Swapping side chains on a nanobody against protein-disulfide isomerase

The target is a protein-disulfide isomerase from Gammaproteobacteria: MVKVHYFFDPMCGWCYGATYLLAAIAANTEIMLTLHPGGMIDNKAIEPNFRSHILANDERIAKMTGAQFGEKYIQRVKGNDEMILDSFITARAILTAKQLGIAPLDMLKAIQQAHYVDGKQVNHPEVLEELSAKLGLEGAQWHKAMNANLGIEQEEIQKSQLLMQKLQVHGYPTLILEVNNKFIVLPHTELYGKPDEWRKLVDSYIRSDSSTSQTNM

The starting nanobody, numbered sequentially rather than by an antibody scheme: QVQLVESGGGMVQPGGSLRLSCAASGFTLSSYIMSWVRRAPGKGPEWVSTIRPRTGIASYADSVKGRFTISRDNAKNTLYLQMNSLKPEDTALYYCARGSYGFDPLDFDHWGQGTQVTVSS

Folding the sequences together gives this model.
């Protein structure tokens, strides 16, 4: 069994840029993909000087990964309105969606689209409810589950951070392949913009495991 | 205005201890990933330790594990590095740094001027 651990944060711009790499992994039925939320920033308004830093880094991300940053988002970052980043409520939304039968990656993509393209305030519960509805969930069901899950994000983020500590990885995004009790950090940053090479690299670890199985015939 | 001001460096003999402080202003320290980074003479930056927002979970470079402890005082908005069993190899300029949103672990958006630690007989 091949496992991939994706360490990410919903408010991480490089994670938004890397999300397209997860499509090849999620589509492969021989791979168990697990998402581990990071808890990078705790419900904080962005300082004015940091807004220019965000814009500069988003341009780098777009250049390296092909990710699109929407005009509404760009104007929001350039503007003077309060802009709060919250890794915890957004992680709770991903975990809540999972409990209700929605793939965590689908809710992550919805949050990233809402934030980085549509310029929406994803820390607001009503925005997260809108996203859940687009994914087919009923609003009262969503509201009830989000309230019942208060604190689950703290527990899952803590587990994620302890696993990163054990594996001696520290940043986001990080992709770790687990096969035959070995952990391998995938070199995803070297393969931005190279989707065929990325797919071949991932497949090579699956074929290596299949070659081991073939020797039993 | 985001500022990070390190202090507590100095000269110490091998086996000694020092406690570094980093006073943060213009932001809430406990809401961000915070790190200590050092630069030894003639070498590039070396990550030393990180503490995570809210949870307080800490990580350490192998070279300092078991000897150094990162901590914070949220009421004083101050980051600390307790350094025990110091070695000559720990001689460096030590920086307090705030982590970028999801970049490489050594990709910091703010850091201070540093405080010198010298370990020598």
């Amino acid at each position: 069994m091949v496992k991939v651990h994706y360490f990410f944060d919903p408010m991480c711009g490089w994670c938004y840029g890397a999300t397209y790499l997860l499509a090849a992994i999620a589509a492969n039925t021989e791979i168990m993909l697990t998402l581990h939320p990071g808890g990078m920033i705790d419900n904080k308004a962005i300082e004015p000087n940091f807004r220019s830093h965000i814009l500069a880094n988003d341009e780098r991300i777009a250049k390296m990964t092909g990710a699109q940053f929407g005009e509404k988002y760009i104007q929001r970052v350039k503007g003077n309105d309060e802009m709060i980043l919250d890794s915890f409520i957004t992680a709770r939304a991903i975990l809540t969606a999972k409990q209700l039968g929605i793939a965590p990656l689908d809710m992550l993509k919805a949050i990233q689209q809402a934030h980085y393209v549509d310029g929406k305030q994803v820390n607001h519960p009503e925005v997260l409810e809108e996203l859940s509805a687009k994914l087919g969930l009923e609003g009262a069901q969503w509201h009830k589950a989000m309230n019942a899950n208060l604190g689950i994000e703290q527990e899952e983020i803590q587990k994620s951070q302890l696993l990163m500590q054990k594996l001696q990885v520290h940043g986001y995004p990080t992709l770790i392949l687990e096969v035959n009790n070995k952990f391998i950090v995938l070199p995803h940053t070297e393969l931005y913009g190279k989707p065929d090479e990325w797919r071949k690299l991932v497949d090579s670890y699956i074929r290596s495991d299949s070659s081991t199985s073939q020797t039993n015939m | 205005q985001v500022q990070l001001v390190e202090s507590g460096g100095g000269m110490v003999q091998p086996g000694g201890s020092l406690r570094l402080s980093c006073a943060a202003s213009g932001f809430t320290l406990s809401s961000y990933i915070m790190s200590w980074v050092r630069r030894a003479p003639g070498k590039g930056p070396e990550w030393v330790s990180t503490i995570r927002p809210r949870t307080g979970i800490a990580s350490y470079a192998d070279s300092v594990k078991g000897r150094f402890t990162i901590s914070r005082d949220n009421a004083k908005n101050t980051l600390y590095l307790q350094m025990n069993s110091l070695k000559p190899e720990d001689t460096a300029l030590y920086y307090c740094a705030r982590g970028s949103y999801g970049f490489d672990p050594l990709d910091f958006d703010h850091w201070g001027q540093g405080t010198q630690v010298t370990v020598s007989s």

Every structure and change in binding described here is computed, not measured.

What happens with valine in place of the binder's Thr55 and alanine in place of Gly102? Thr55, in the CDR2 loop, hydrogen-bonds to the target's Gln161, while Gly102, in CDR3, grazes the target's Cys12, Trp14, Met40 and Tyr172.

Prediction: The variant binds far worse, with no reliable placement on the target. Valine has no hydroxyl for that bond, and alanine may crowd a tight spot, so either swap could be responsible. The starting design stays.

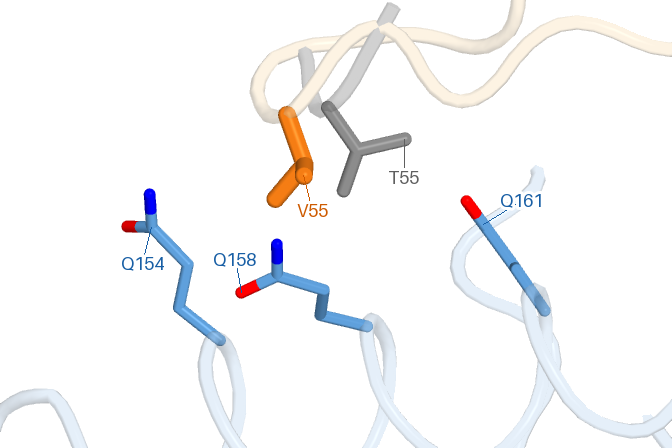
Valine in place of Thr55 near the target's Gln154, Gln158 and Gln161, with the old side chain gray, the new one orange and target residues blue. In every panel, a dashed line is a polar contact in that particular model; only those that persist from model to model count as bonds in the text.

What about tryptophan in place of Ser31 and leucine in place of Ser59? Ser31, in CDR1, bonds backbone to backbone with the target's Asp42 and rests against its Lys44. Ser59, in CDR2, brushes the target's Gln165 and His170.

Prediction: Binding is far worse, and no convincing complex forms. Perhaps one of these polar sites cannot accommodate a bulky hydrophobic group.

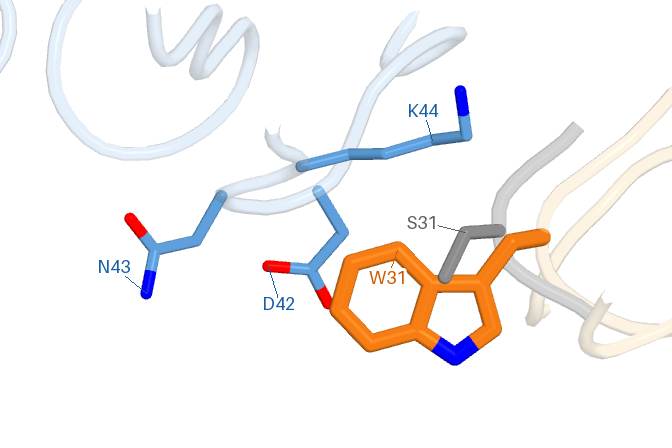
Tryptophan in place of Ser31, beside the target's Asp42, Asn43 and Lys44.

How does the design fare with serine in place of Thr55 and tyrosine in place of Asp109? Thr55 has its hydrogen bond to the target's Gln161, and Asp109, in CDR3, lies against the target's Phe50 and His53.

Prediction: It binds better and becomes the best design so far. Ser55 keeps the bond, and Tyr109 meets the same rings. An aromatic side chain probably suits those rings better than a carboxylate does, though the round does not separate the two swaps.

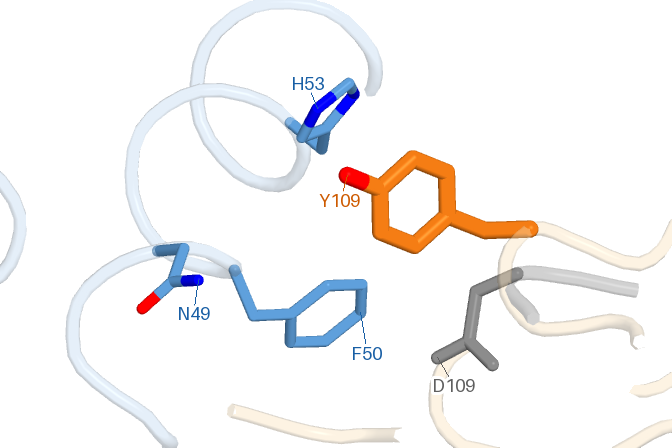
Tyrosine in place of Asp109, with the target's Asn49, Phe50 and His53.

What follows from leucine in place of Ile33 and threonine in place of Ala58? Ile33, in CDR1, sits against the target's Met40, and the backbone of Ala58, in CDR2, hydrogen-bonds to the target's Gln165.

Prediction: This version binds worse and is dropped. Thr58 retains the backbone bond, but Leu33 only skims Met40. Moving the side chain's branch away from the backbone may loosen the fit.

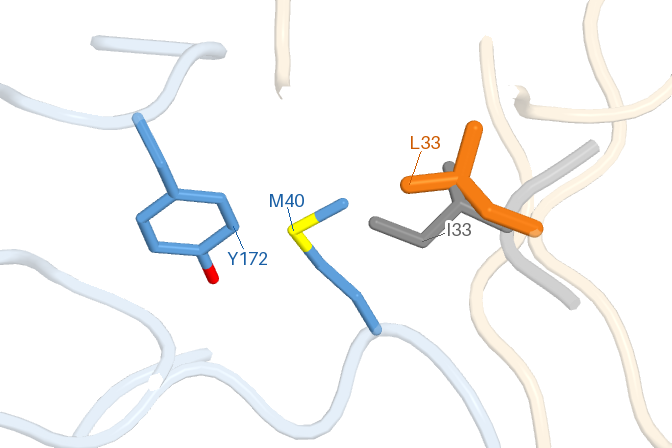
Leucine in place of Ile33, near the target's Met40 and Tyr172.

And valine in place of Ile33, with glycine in place of Ser59? These trim the side chain lying on the target's Met40 and remove the one brushing its Gln165 and His170.

Prediction: Binding is about the same, so neither swap is kept. Val33 still meets Met40, Gly59 has no lasting contact, and Tyr109 now touches and hydrogen-bonds to the target's Glu47. Valine branches where isoleucine does, which may preserve the fit.

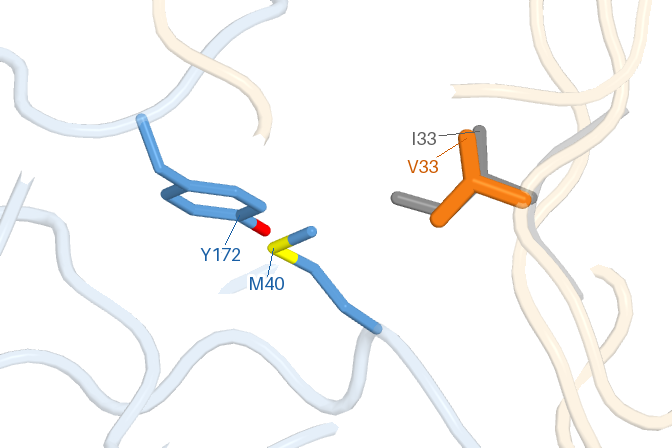
Valine in place of Ile33, near the target's Met40 and Tyr172.

What does tyrosine do in place of both Ser31 and Arg54? Ser31 contacts the target's Asp42 and Lys44. Arg54, in CDR2, forms a salt bridge with that aspartate, leans on the target's Phe88 and hydrogen-bonds to its Gln154.

Prediction: The nanobody binds far worse and finds no dependable position. Tyrosine cannot replace the salt bridge, and bulk at position 31 is again a suspect.

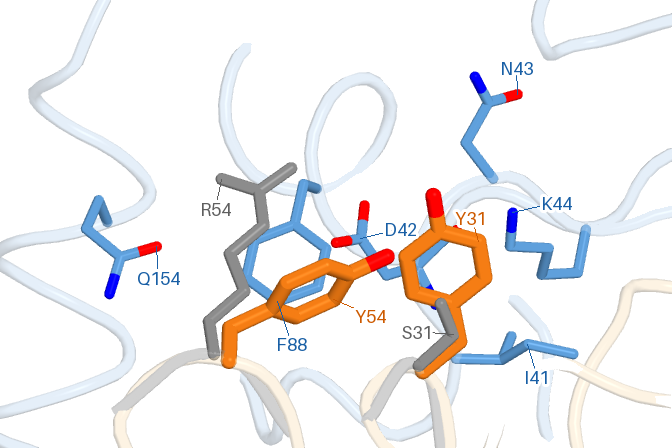
Tyrosines in place of Arg54 and Ser31, laid onto the earlier design's pose, with the target's Asp42, Lys44, Phe88 and Gln154.

What comes of glutamine in place of both Ser59 and Pro105? Ser59 lightly touches the target's Gln165 and His170, and Pro105, in CDR3, rests on that histidine.

Prediction: Binding hardly changes, and the best design so far stands. Gln59 presses against Gln165 and His170 and bonds to the backbone of the target's Val169, while Gln105 meets the target's Thr189. The binder's Phe103, however, loses a backbone bond with the target's Tyr172, so gains and losses may cancel.

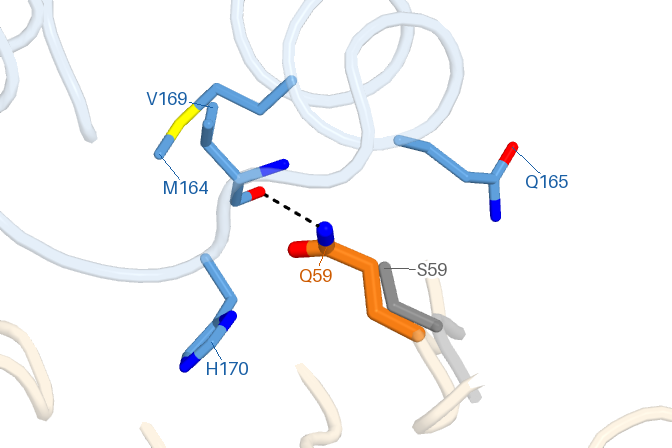
Glutamine in place of Ser59, among the target's Met164, Gln165, Val169 and His170.

What should we expect from threonine in place of Ile33 and aspartate in place of Tyr109? The isoleucine lies on the target's Met40, the tyrosine on its Phe50 and His53.

Prediction: Far worse binding results, without a trustworthy pose. Both swaps make packing positions more polar. Since the starting design docks with Asp109, suspicion falls on Thr33 or on the combination.

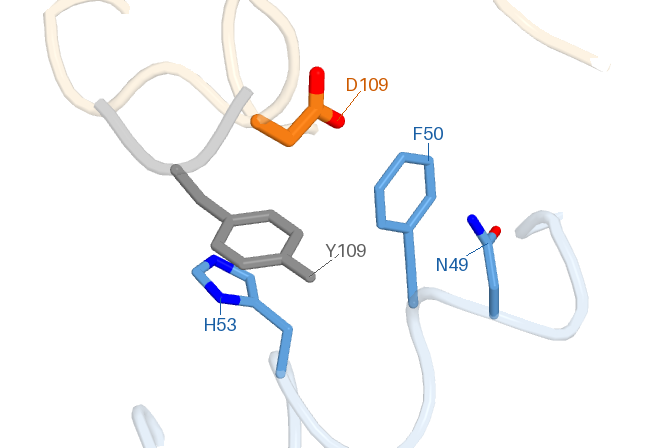
Aspartate in place of Tyr109, with the target's Asn49, Phe50 and His53.

How about lysine in place of Ile33 and tryptophan in place of Asp107? Ile33 contacts the target's Met40, while Asp107, in CDR3, just reaches the target's Arg60.

Prediction: This variant binds far worse, and its placement is uncertain. A charge against a hydrophobic methionine could be costly, as could trading an acid near arginine for a large ring.

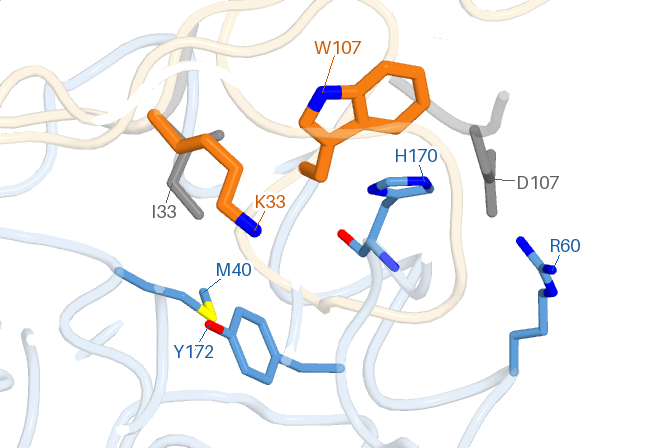
Tryptophan in place of Asp107 and lysine in place of Ile33, laid onto the earlier design's pose, with the target's Met40, Arg60, His170 and Tyr172.

What changes with serine in place of Tyr101 and aspartate in place of Tyr109? Tyr101, in CDR3, nestles against the target's Gly13, Ile54 and Asn57, bonding to the Gly13 backbone and to the target's Tyr73. Tyr109 lies on the target's Phe50 and His53.

Prediction: The design binds worse. Ser101 makes only glancing contacts. Asp109 keeps the packing and adds a backbone bond to the target's Asn49, but sits near the target's negatively charged Glu47. Repulsion and lost packing at 101 probably outweigh new bonds from Asp107 to the target's His53 and Asn57.

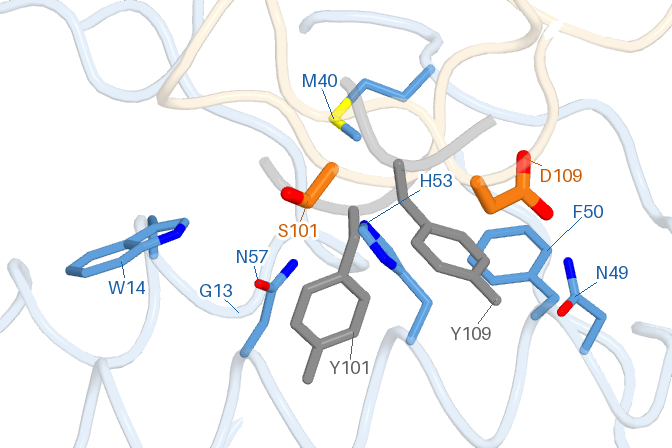
Serine in place of Tyr101 and aspartate in place of Tyr109, with the target's Gly13, Trp14, Phe50, His53 and Asn57.

What happens with leucine in place of Arg52 and aspartate in place of Leu106? Arg52, in CDR2, lies along the target's Gln161 and Tyr172, hydrogen-bonding to the tyrosine. Leu106, in CDR3, has no consistent partner.

Prediction: The nanobody binds far better, and both swaps are carried forward. Leu52 touches Gln161, and Asp106 forms a salt bridge with the target's Arg60. The pose shifts: Ile33 gains a backbone bond with the target's Met40, and Pro53 settles on the target's Gly39 and Phe88, while Arg54 and Ser55 give up hydrogen bonds. The shorter leucine may let the loop sit closer, and the new charge pair may help, but their shares are unknown.

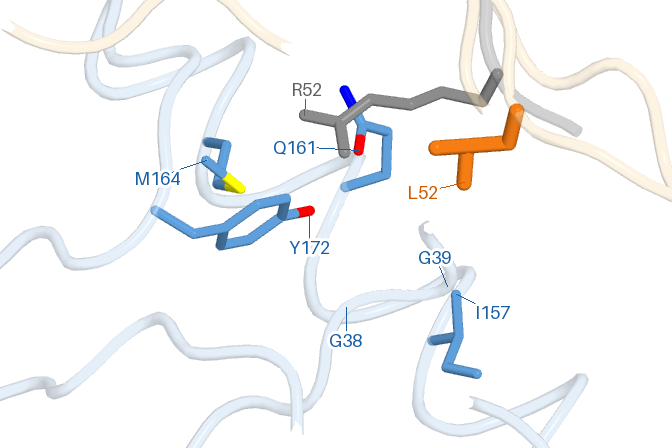
Leucine in place of Arg52, with the target's Gly39, Ile157, Gln161 and Tyr172.

What about phenylalanine in place of Ser100 and leucine in place of Tyr101, both in CDR3? Ser100 now touches the target's Tyr172, and Tyr101 rests on the target's His170 and makes a backbone bond to it.

Prediction: Binding is far worse. Phe100 reaches the target's Cys12, Met40 and Tyr172, and Leu101 pairs backbones with that tyrosine. Yet Pro53 leaves the target's Phe88, Arg54 loses a salt bridge to its Glu153, and Ser59 loses a bond to its Gln161. Despite other gains, the swaps seem to unseat CDR2.

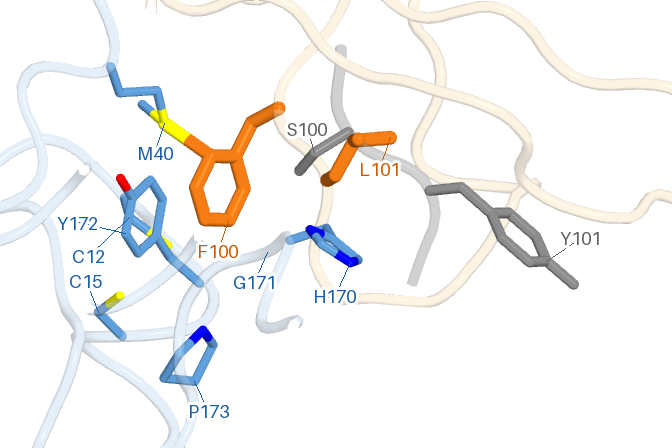
Phenylalanine in place of Ser100 and leucine in place of Tyr101, the old binder laid onto the new pose, with the target's Cys12, Met40, His170 and Tyr172.

How does arginine in place of Ser59 fare alongside phenylalanine in place of Tyr109? Ser59 now bonds to the target's Gln161 and touches its Gln165. Tyr109 lies on the target's Phe50 and His53 and bonds to the Phe50 backbone.

Prediction: The variant binds better and takes over as the best design so far. Arg59 keeps serine's contacts, adds the target's Met164 and bonds to the backbone of its Val169 and His170. Phe109 gives up the hydrogen bond but fits against the target's Asn49, Phe50 and His53, and Tyr101 gains a backbone bond with the target's Gly171. Arginine's reach plausibly helps, and the hydroxyl at 109 appears dispensable.

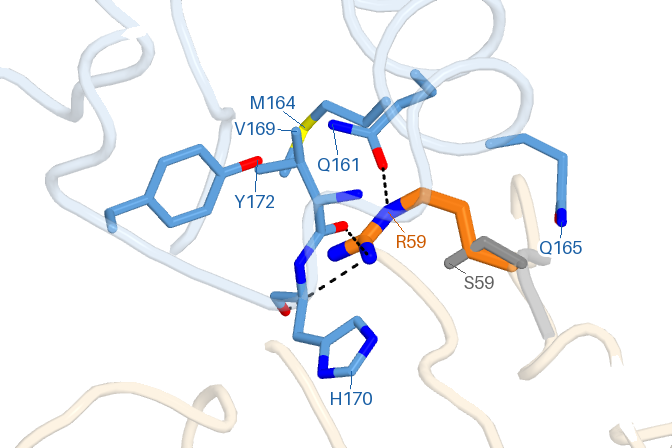
Arginine in place of Ser59, with the target's Gln161, Met164, Gln165, Val169 and His170.

What follows from isoleucine in place of Leu52 and tyrosine in place of Arg54? Leu52 touches the target's Gln161, while Arg54 leans on the target's Phe88 and forms salt bridges with its Asp42 and Glu153.

Prediction: It binds far worse, with no credible docking. Both rounds with Tyr54 end this way, pointing to the lost positive charge, although neither tests that swap alone.

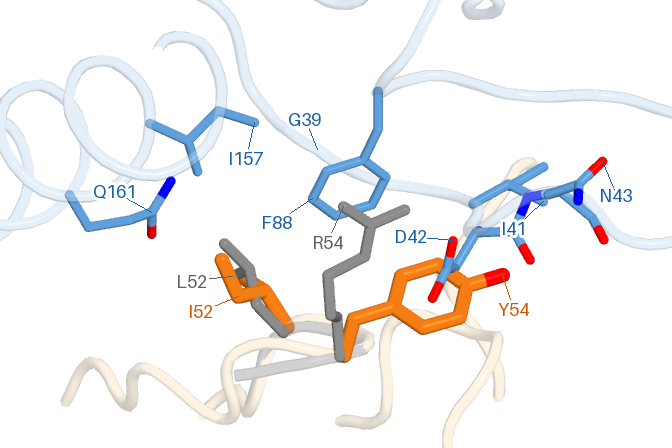
Tyrosine in place of Arg54 and isoleucine in place of Leu52, laid onto the earlier design's pose, with the target's Asp42, Phe88, Ile157 and Gln161.

What comes of valine in place of Phe27 and leucine in place of Asp106? Phe27, in CDR1, grazes the target's Glu47, and Asp106 now only brushes the target's His53, Asn57 and Arg60.

Prediction: The design binds worse. Neither new residue holds a contact, Tyr101 loses its bond with the target's Gly171, and Asp107 loses its packing on the target's Trp14 and its bond to His53. Residues at the margin may help position those that make the contacts.

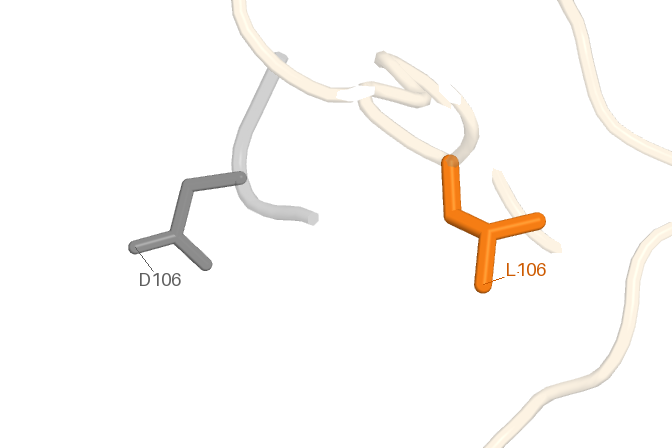
Leucine in place of Asp106, the old binder laid onto the new pose, with no target residue near enough to draw.

What should we expect from phenylalanine in place of Ser100 and aspartate in place of Phe109? Ser100 now bonds to the backbone of the target's His170, and Phe109 lies against the target's Asn49, Phe50 and His53.

Prediction: This variant binds far worse. Phe100 ends up against the target's Ile46 and Phe50, and Asp109 touches Phe50 but lies near the like charge of the target's Glu47. Pro53 and Arg54 lose packing against the target's Asp42, and Tyr101 loses its backbone bond. Bulk and repulsion may together displace the loops.

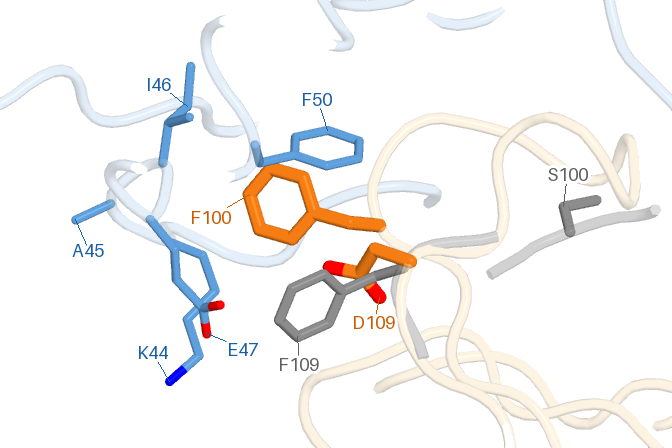
Phenylalanine in place of Ser100 and aspartate in place of Phe109, the old binder laid onto the new pose, with the target's Ile46, Glu47 and Phe50.

The best design overall carries Leu52, Ser55, Arg59, Asp106 and Phe109. It is predicted to bind far better than the start, through a confidently modelled interface: QVQLVESGGGMVQPGGSLRLSCAASGFTLSSYIMSWVRRAPGKGPEWVSTILPRSGIARYADSVKGRFTISRDNAKNTLYLQMNSLKPEDTALYYCARGSYGFDPDDFFHWGQGTQVTVSS

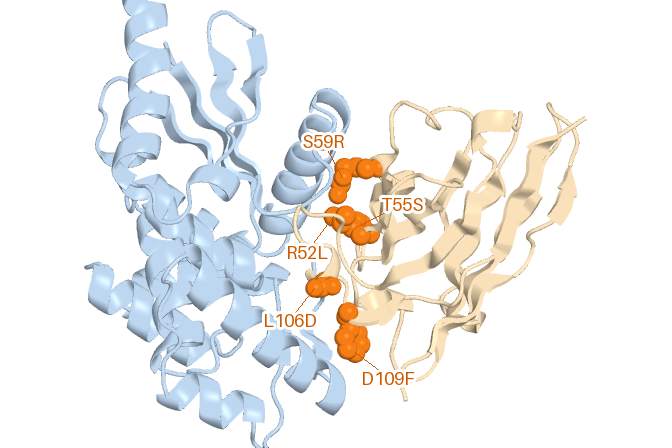
The whole final complex, with the target pale blue, the binder pale orange and side chains that differ from the start as orange spheres.

So what does this target want from a binder? Because the swaps come in pairs, each preference is an inference. In CDR1 and CDR2, the predictions favor isoleucine or valine at 33 against the target's Met40, leucine at 52, and arginine at 54 to pair with the target's Asp42 and Glu153. They also favor a small hydroxyl-bearing residue at 55 and a long hydrogen-bond donor, preferably arginine, at 59 to reach the target's backbone at Val169 and His170.

In CDR3, the predictions favor a small residue at 100, tyrosine at 101, aspartates at 106 and 107 near the target's Arg60, and an aromatic ring at 109 against its Phe50 and His53. The binder's Phe103 and Asp104, never swapped, also carry the modelled interface at the target's Trp14, with Asp104 forming a salt bridge to Arg60. The predictions argue against large rings at 31 or 100, polar or charged residues at 33, losing the positive charge at 54, and an acid at 109 beside the target's Glu47.